Client: The target is 4a-hydroxytetrahydrobiopterin dehydratase from Alicyclobacillus: MDTPVIEEVLQEWLQEHRDWSRQDKRIRKRFRFKTFPESIQFVNQVAEIAEEHNHHPFIQIDFRVVTLELTSWHARGITVLDLQLADKYDALVED

The starting nanobody, numbered sequentially along its chain, is: DVQLQASGGGSVQAGGSLRLSCVASQNFDDIFMFGWYRQVPGSQRERVALIGDVSIKYAGSVEGRFTISRDNAKNSIYLQMNNLKPEDSAVYYCRAWATGSYWGQGTQVTVSS

Modelled complex:
Amino acid sequence: MDTPVIEEVLQEWLQEHRDWSRQDKRIRKRFRFKTFPESIQFVNQVAEIAEEHNHHPFIQIDFRVVTLELTSWHARGITVLDLQLADKYDALVED
Amino acid sequence: DVQLQASGGGSVQAGGSLRLSCVASQNFDDIFMFGWYRQVPGSQRERVALIGDVSIKYAGSVEGRFTISRDNAKNSIYLQMNNLKPEDSAVYYCRAWATGSYWGQGTQVTVSS
Repeated sequence: MDTPVIEEVLQEWLQEHRDWSRQDKRIRKRFRFKTFPESIQFVNQVAEIAEEHNHHPFIQIDFRVVTLELTSWHARGITVLDLQLADKYDALVED
Repeated sequence: DVQLQASGGGSVQAGGSLRLSCVASQNFDDIFMFGWYRQVPGSQRERVALIGDVSIKYAGSVEGRFTISRDNAKNSIYLQMNNLKPEDSAVYYCRAWATGSYWGQGTQVTVSS
């Protein structure tokens, strides 16, 4: 997955994943939790997935809010892998 | 390039069921999402269902009646359509997303009163 998705694919993905936003060559989502330990648990789960795929997001922790940003710097854009991982991160907080 | 073949359409009375199949010509490794769309003449194709690696989404008009699934061993995805209504009559298309997107040939579904 070394090639960025074409613009049509990215825009259609964003329409189906409205809590994710795009800034240039990155996609971003904020995840809000009721407690700080829950936010840290989420980060640990994200870390496990990132290690499994050897592809790591930018992670910002502001108390009970975790911001994830994904991009593929080798591909200089958003790849299929970025979108697949975004779905996996969403699944960590969805019932 | 991905080639998709959809099948399973036909005629059925309202309340009946049909199962659509879509077979991809290559490995699912590069495909991150599949979908089913439908189109009546004179209208745009509308999204019916999407399935990713871990996520599934439905149009509100079919939720609870239609089920999308995938079988990676058979390179296939399916749409189980239950409790069919005349307004479900359309040509149904499968679609795949990788770095680009690809459409299958349509299969006609006709639901009579």

Consultant: All structures and binding effects here are computational predictions, not experimental measurements.

Client: The first mutant has aspartate in place of Ser101 in CDR3, where serine only grazes the target's Glu8 and Val9. What happens?

Consultant: Computed binding goes down sharply, and the nanobody has no reliable placement. The added negative charge is probably repelled by the target's Glu8.

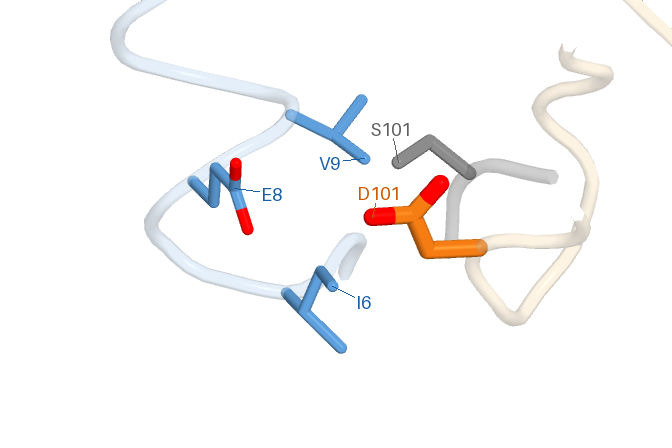
Aspartate in place of Ser101, with the old side chain gray, the new one orange and target residues Ile6, Glu8 and Val9 blue. Dashes in these pictures mark polar contacts in a single prediction; the text goes by what most predictions agree on, which may be fewer bonds.

Client: What about valine in place of Ala98 and glycine in place of Ser101? That CDR3 alanine lightly brushes the target's Val5, Val9 and Val80.

Consultant: The calculation strongly disfavors the pair and yields no convincing complex. Valine may crowd the site, or glycine may loosen the loop.

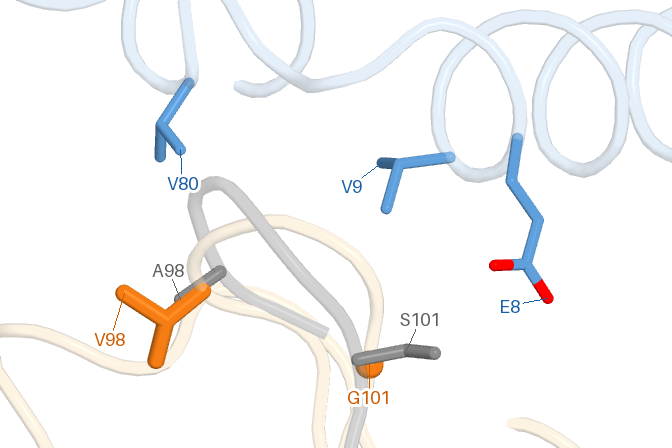
Valine in place of Ala98 and glycine in place of Ser101, overlaid on the earlier pose beside target Glu8, Val9 and Val80.

Client: Arg95 in CDR3 forms salt bridges with the target's Glu8 and Glu12. How does tyrosine in place of Arg95 fare, with lysine in place of Ala98?

Consultant: This is predicted to be highly deleterious, leaving the binding mode uncertain. Tyrosine cannot form those salt bridges, and lysine brings charge toward the target's valines; either could be responsible.

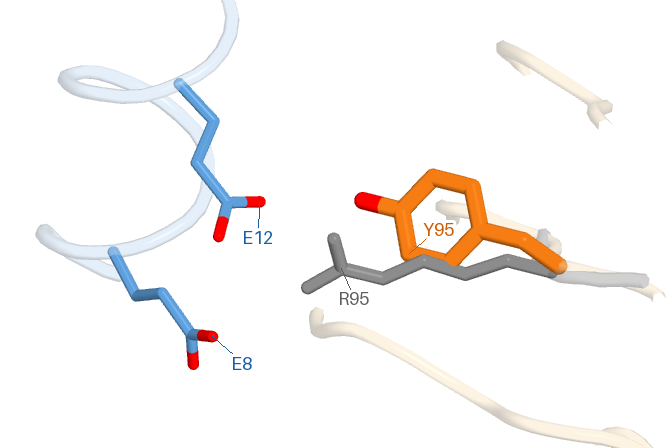
Tyrosine in place of Arg95, overlaid on the earlier pose beside target Glu8 and Glu12.

Client: And serine in place of Asp29, a CDR1 residue that just reaches the target's Met1?

Consultant: The mutation is predicted to be neutral, so the starting design remains the running best. Serine makes no lasting contact, which suggests this side chain contributes little.

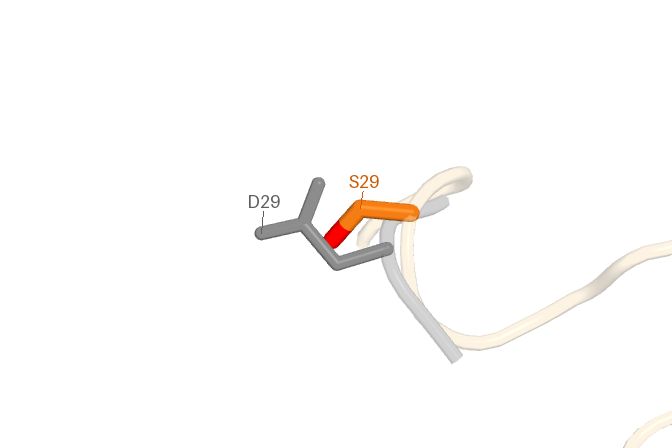
Serine in place of Asp29, with no target residue near enough to be drawn.

Client: Next come valine in place of Phe32 in CDR1 and lysine in place of Ser55 in CDR2. The phenylalanine rests against the target's Val9, Trp13, Val80, Leu83 and Gln84, while the serine grazes its Asp87.

Consultant: Computed binding goes up, and this becomes the running best. Val32 sits against the target's Val80 and Leu83, and Lys55 hydrogen bonds to the backbone of its Glu16. The binder's Asp29 and Ile31 gain backbone hydrogen bonds to target Gln84, and its Met33 meets target Trp13. Meanwhile, binder Asp53, Val54 and Lys57 lose contacts with target Gln84, Lys88 and His17, respectively. A smaller hydrophobic residue may let CDR1 settle against the helices while lysine suits the acidic surroundings, but neither mutation can be credited alone.

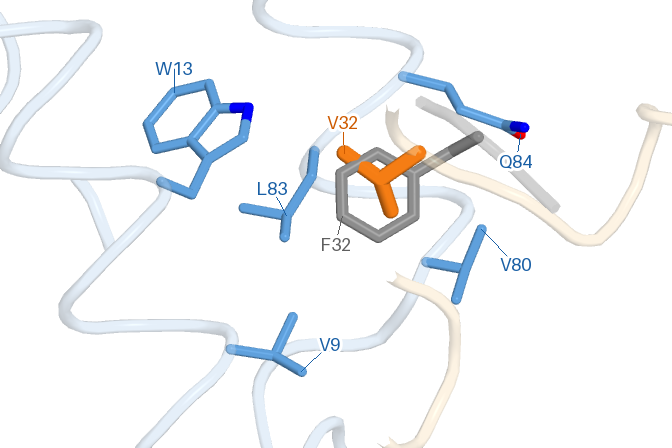
Valine in place of Phe32, with target Val9, Trp13, Val80, Leu83 and Gln84.

Client: On that design, what about asparagine in place of Lys55, with its new hydrogen bond, and glutamate in place of Ala98, beside the target's valines?

Consultant: They are computed to be very unfavorable, with no dependable arrangement of the complex. Removing a positive charge and adding a negative one probably suits this acidic surface poorly.

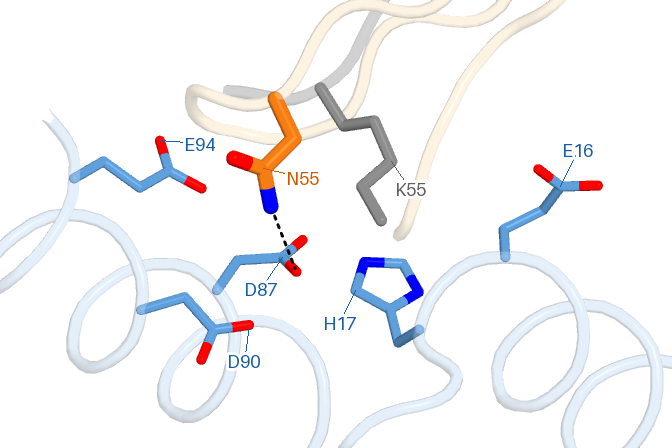
Asparagine in place of Lys55, with target Glu16, His17, Asp87, Asp90 and Glu94.

Client: Asp53 in CDR2 lies close to the target's Asp87. What does glycine in place of Asp53 do?

Consultant: It is predicted to be beneficial and joins Val32 and Lys55 in the running best. Glycine hardly contacts that aspartate, and binder Thr99 loses its contact with target Thr3. The gain therefore probably comes from relieving repulsion between like charges.

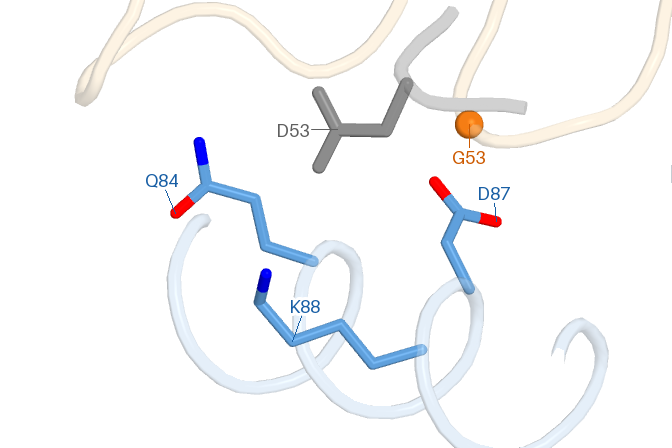
Glycine in place of Asp53, with target Gln84, Asp87 and Lys88.

Client: Now take leucine in place of Lys55 and methionine in place of Thr99. The lysine currently lies against the target's His17 and forms a salt bridge with its Glu94. The CDR3 threonine shares a backbone-to-backbone hydrogen bond with target Ile6.

Consultant: Computed binding falls steeply. Leu55 instead touches target Gln45, while Met99 touches target Met1 and bonds through its backbone to target Gln84. These contacts apparently cannot make up for the lost salt bridge and backbone pairing.

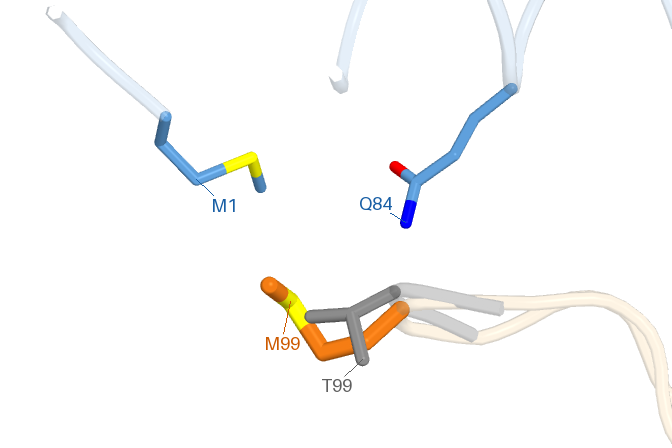
Methionine in place of Thr99, with the old binder overlaid on the new pose near target Met1 and Gln84.

Client: How about aspartate in place of Val32, which now nestles against the target's Trp13, Val80 and Leu83?

Consultant: That is strongly disfavored by the calculation, and no credible docking emerges. Burying a carboxylate in a hydrophobic patch likely costs it its water with nothing in return.

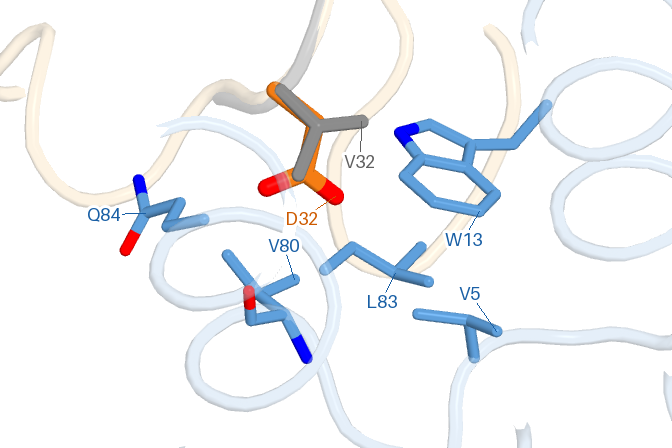
Aspartate in place of Val32, overlaid on the earlier pose near target Trp13, Val80 and Leu83.

Client: Another mutant has tyrosine in place of Val54 in CDR2 and arginine in place of Trp97 in CDR3. The valine contacts target Ala91; the tryptophan leans on target Val9 and hydrogen bonds to target Glu12.

Consultant: The predicted effect is severely deleterious. Tyr54 only skims target Lys88. Arg97 lies against target Glu12 and forms a salt bridge with it, but loses the tryptophan's hydrophobic contact. An extra charge pair seems insufficient to replace the packing lost at both positions.

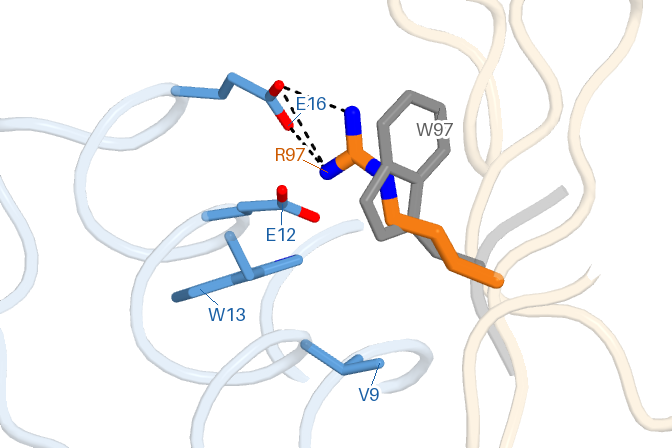
Arginine in place of Trp97, with target Val9, Glu12, Trp13 and Glu16.

Client: Lys57 in CDR2 holds the target's Glu16 by a salt bridge and a hydrogen bond to its backbone. What follows from tyrosine in place of both Lys57 and Arg95?

Consultant: Computed binding drops a long way, and the nanobody's position is unresolved. The likely cause is losing salt bridges to Glu8, Glu12 and Glu16, which line one face of a target helix.

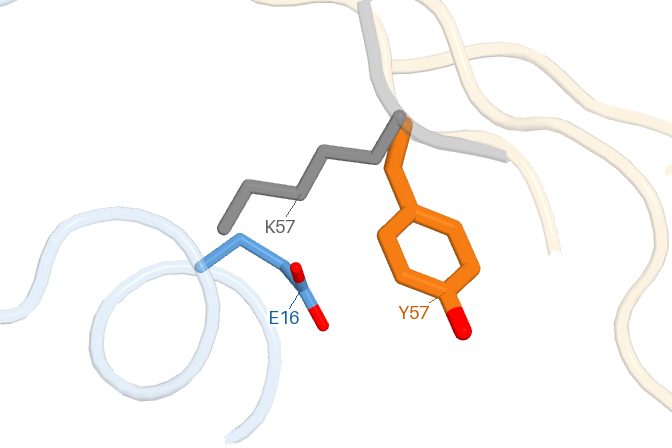
Tyrosine in place of Lys57, overlaid on the earlier pose beside target Glu16.

Client: Suppose tyrosine in place of Arg95 comes with leucine in place of Ile31, whose CDR1 backbone hydrogen bonds to the target's Gln84?

Consultant: This is computed to be highly unfavorable, without a trustworthy placement. Every mutant so far with Tyr95 fares badly, which points to the arginine's salt bridges, though leucine may contribute.

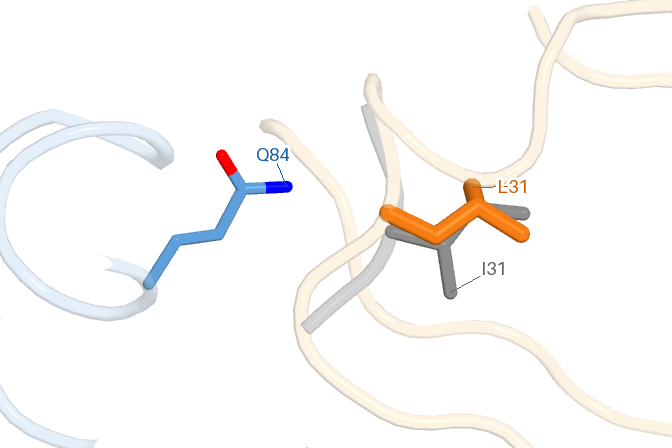
Leucine in place of Ile31, with target Gln84.

Client: What of aspartate in place of Val32, on the hydrophobic patch, with arginine in place of Lys55, by the target's His17 and Glu94?

Consultant: The calculation heavily disfavors them and gives no clear binding mode. Arginine keeps the positive charge, and aspartate alone already has a similar effect, so Asp32 is the likelier cause.

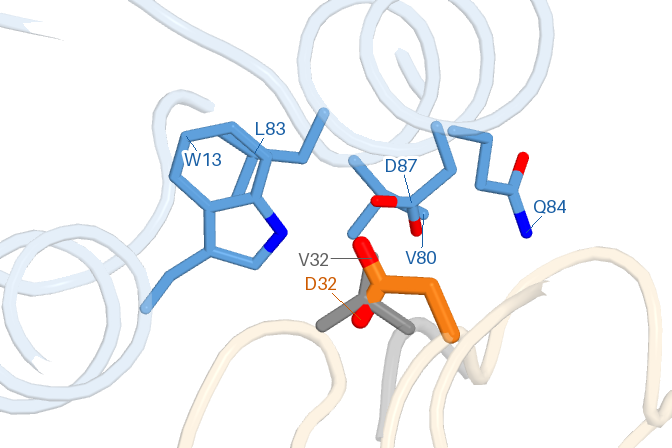
Aspartate in place of Val32, overlaid on the earlier pose near target Trp13, Val80, Leu83 and Asp87.

Client: At those same sites, how do histidine in place of Val32 and leucine in place of Lys55 compare?

Consultant: Computed binding is far below that of the running best, and the nanobody docks differently. His32 touches and hydrogen bonds to target His53. Leu55 meets the target's Gln45, Ile49 and Leu92, with a backbone hydrogen bond to its Glu48. Giving up both a hydrophobic contact and a salt bridge plausibly undermines the original pose.

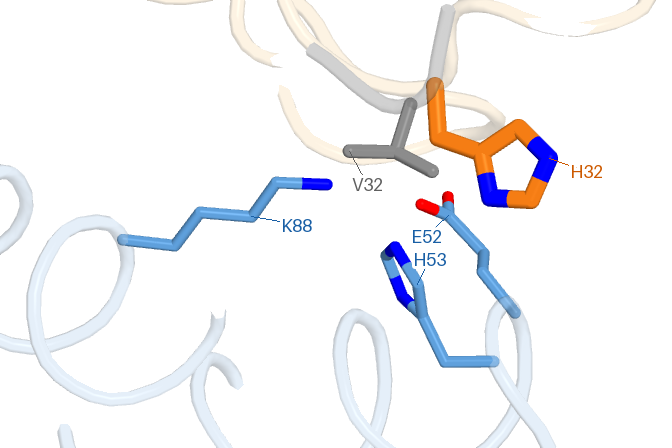
Histidine in place of Val32, with the old binder overlaid on the new pose near target Glu52, His53 and Lys88.

Client: In CDR1, consider glutamine in place of Asp29 and proline in place of Met33. The aspartate's backbone bonds to target Gln84, and the methionine lies against target Trp13 and Glu16.

Consultant: Together they are predicted to be very deleterious, and no well-defined complex appears. Since position 29 tolerates serine in the starting design, suspicion falls on proline, which removes the methionine's packing and may distort the backbone.

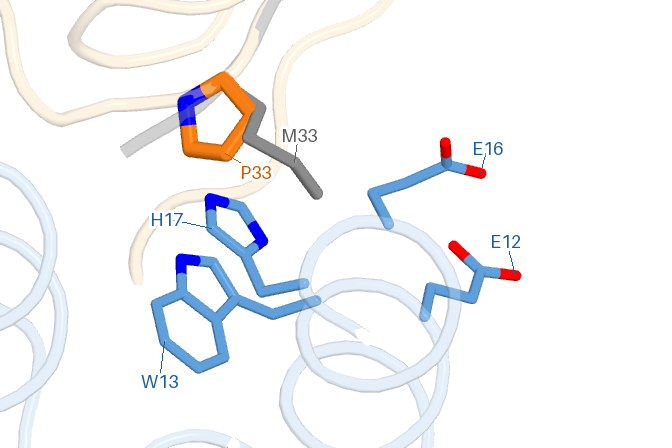
Proline in place of Met33, overlaid on the earlier pose near target Glu12, Trp13, Glu16 and His17.

Client: And arginine in place of Lys57 with aspartate in place of Arg95, where both existing residues pair with the target's glutamates?

Consultant: Computed binding plunges, leaving no reliable contacts to inspect. Arg57 preserves its position's charge, whereas Asp95 would face the target's Glu8 and Glu12, so repulsion there is the probable explanation.

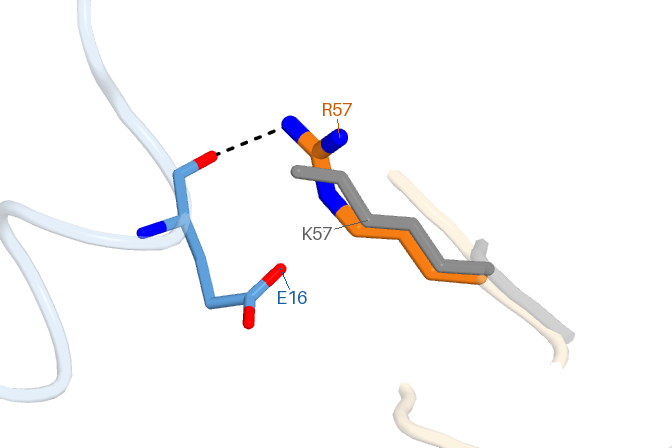
Arginine in place of Lys57, with target Glu16.

Client: What about phenylalanine in place of Val32 and serine in place of Lys55? That restores the starting residues at the hydrophobic patch and at the position pairing with target Glu94, while keeping binder Gly53.

Consultant: The reversal is computed to be strongly unfavorable. Phe32 regains its broad contacts, Ser55 and the Val54 backbone hydrogen bond to target Asp87, and Thr99 touches target Thr3 again. However, the salt bridge disappears and binder Met33 leaves target Trp13. Those losses may outweigh the added contacts.

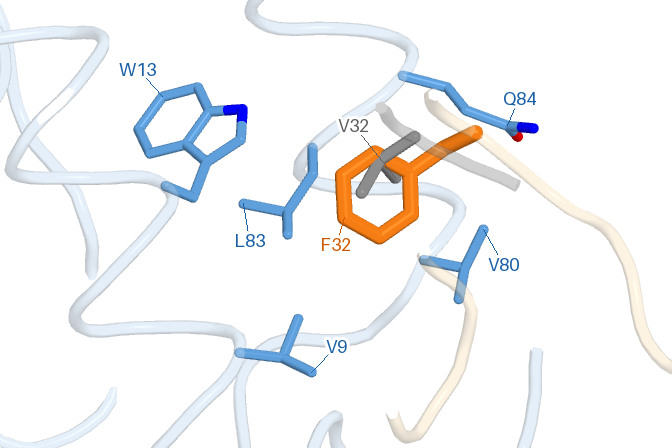
Phenylalanine in place of Val32, with target Val9, Trp13, Val80, Leu83 and Gln84.

Client: How does arginine in place of both Gly52 and Gly100 fare? The former, in CDR2, has no persistent target contact; the latter, in CDR3, brushes the target's Ile6 and Val9.

Consultant: The pair is favored by the calculation and becomes the running best. Arg52 lies along the target's Glu16 and His17, hydrogen bonding to the glutamate's backbone, and Arg100 rests on target Ile6. Binder Lys55 gains packing against target Glu94, while Val54 loses target Ala91. The long, positive side chains probably fill gaps and complement the acidic surface, though their contributions cannot be separated.

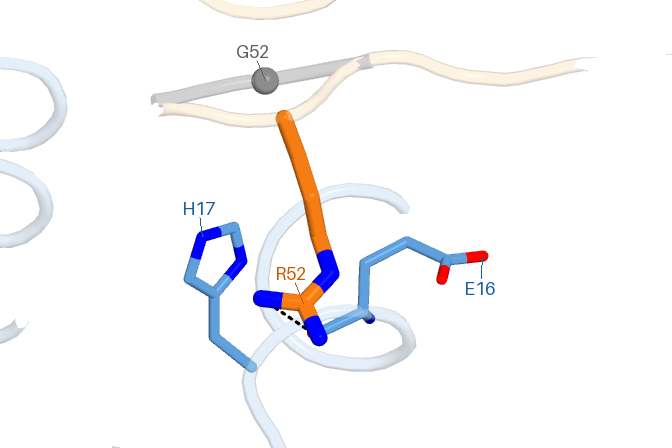
Arginine in place of Gly52, with target Glu16 and His17.

Client: Which design is best overall?

Consultant: The one carrying Val32, Arg52, Gly53, Lys55 and Arg100, whose interface is confidently modelled and whose computed binding is far above the start: DVQLQASGGGSVQAGGSLRLSCVASQNFDDIVMFGWYRQVPGSQRERVALIRGVKIKYAGSVEGRFTISRDNAKNSIYLQMNNLKPEDSAVYYCRAWATRSYWGQGTQVTVSS

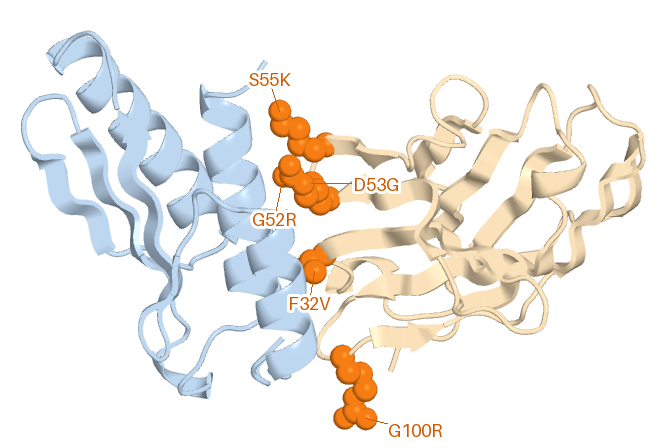
The whole final complex, with the target pale blue, the binder pale orange and side chains that differ from the start as orange spheres.

Client: What does this target want from a binder?

Consultant: The predictions favor positive side chains around a hydrophobic center. On the binder, Arg95 pairs with target Glu8 and Glu12, framework Arg47 and CDR2 Lys57 with target Glu16, and Lys55 with target Glu94. Arginines at binder positions 52 and 100 are favored together.

In the center, they favor compact Val32 against target Val80 and Leu83, Met33 against target Trp13, and Trp97 against target Val9. The backbones of binder Asp29, Gly53 and Thr99 add hydrogen bonds to target Gln84, Asp87 and Ile6, respectively.

The clearest thing to avoid is aspartate at binder positions 32, 53 and 101, each isolated by a single mutation. With less certainty, because the mutations come in pairs, the predictions also favor keeping Ala98 small, avoiding proline at position 33, and preserving the positive charges at 55, 57 and 95.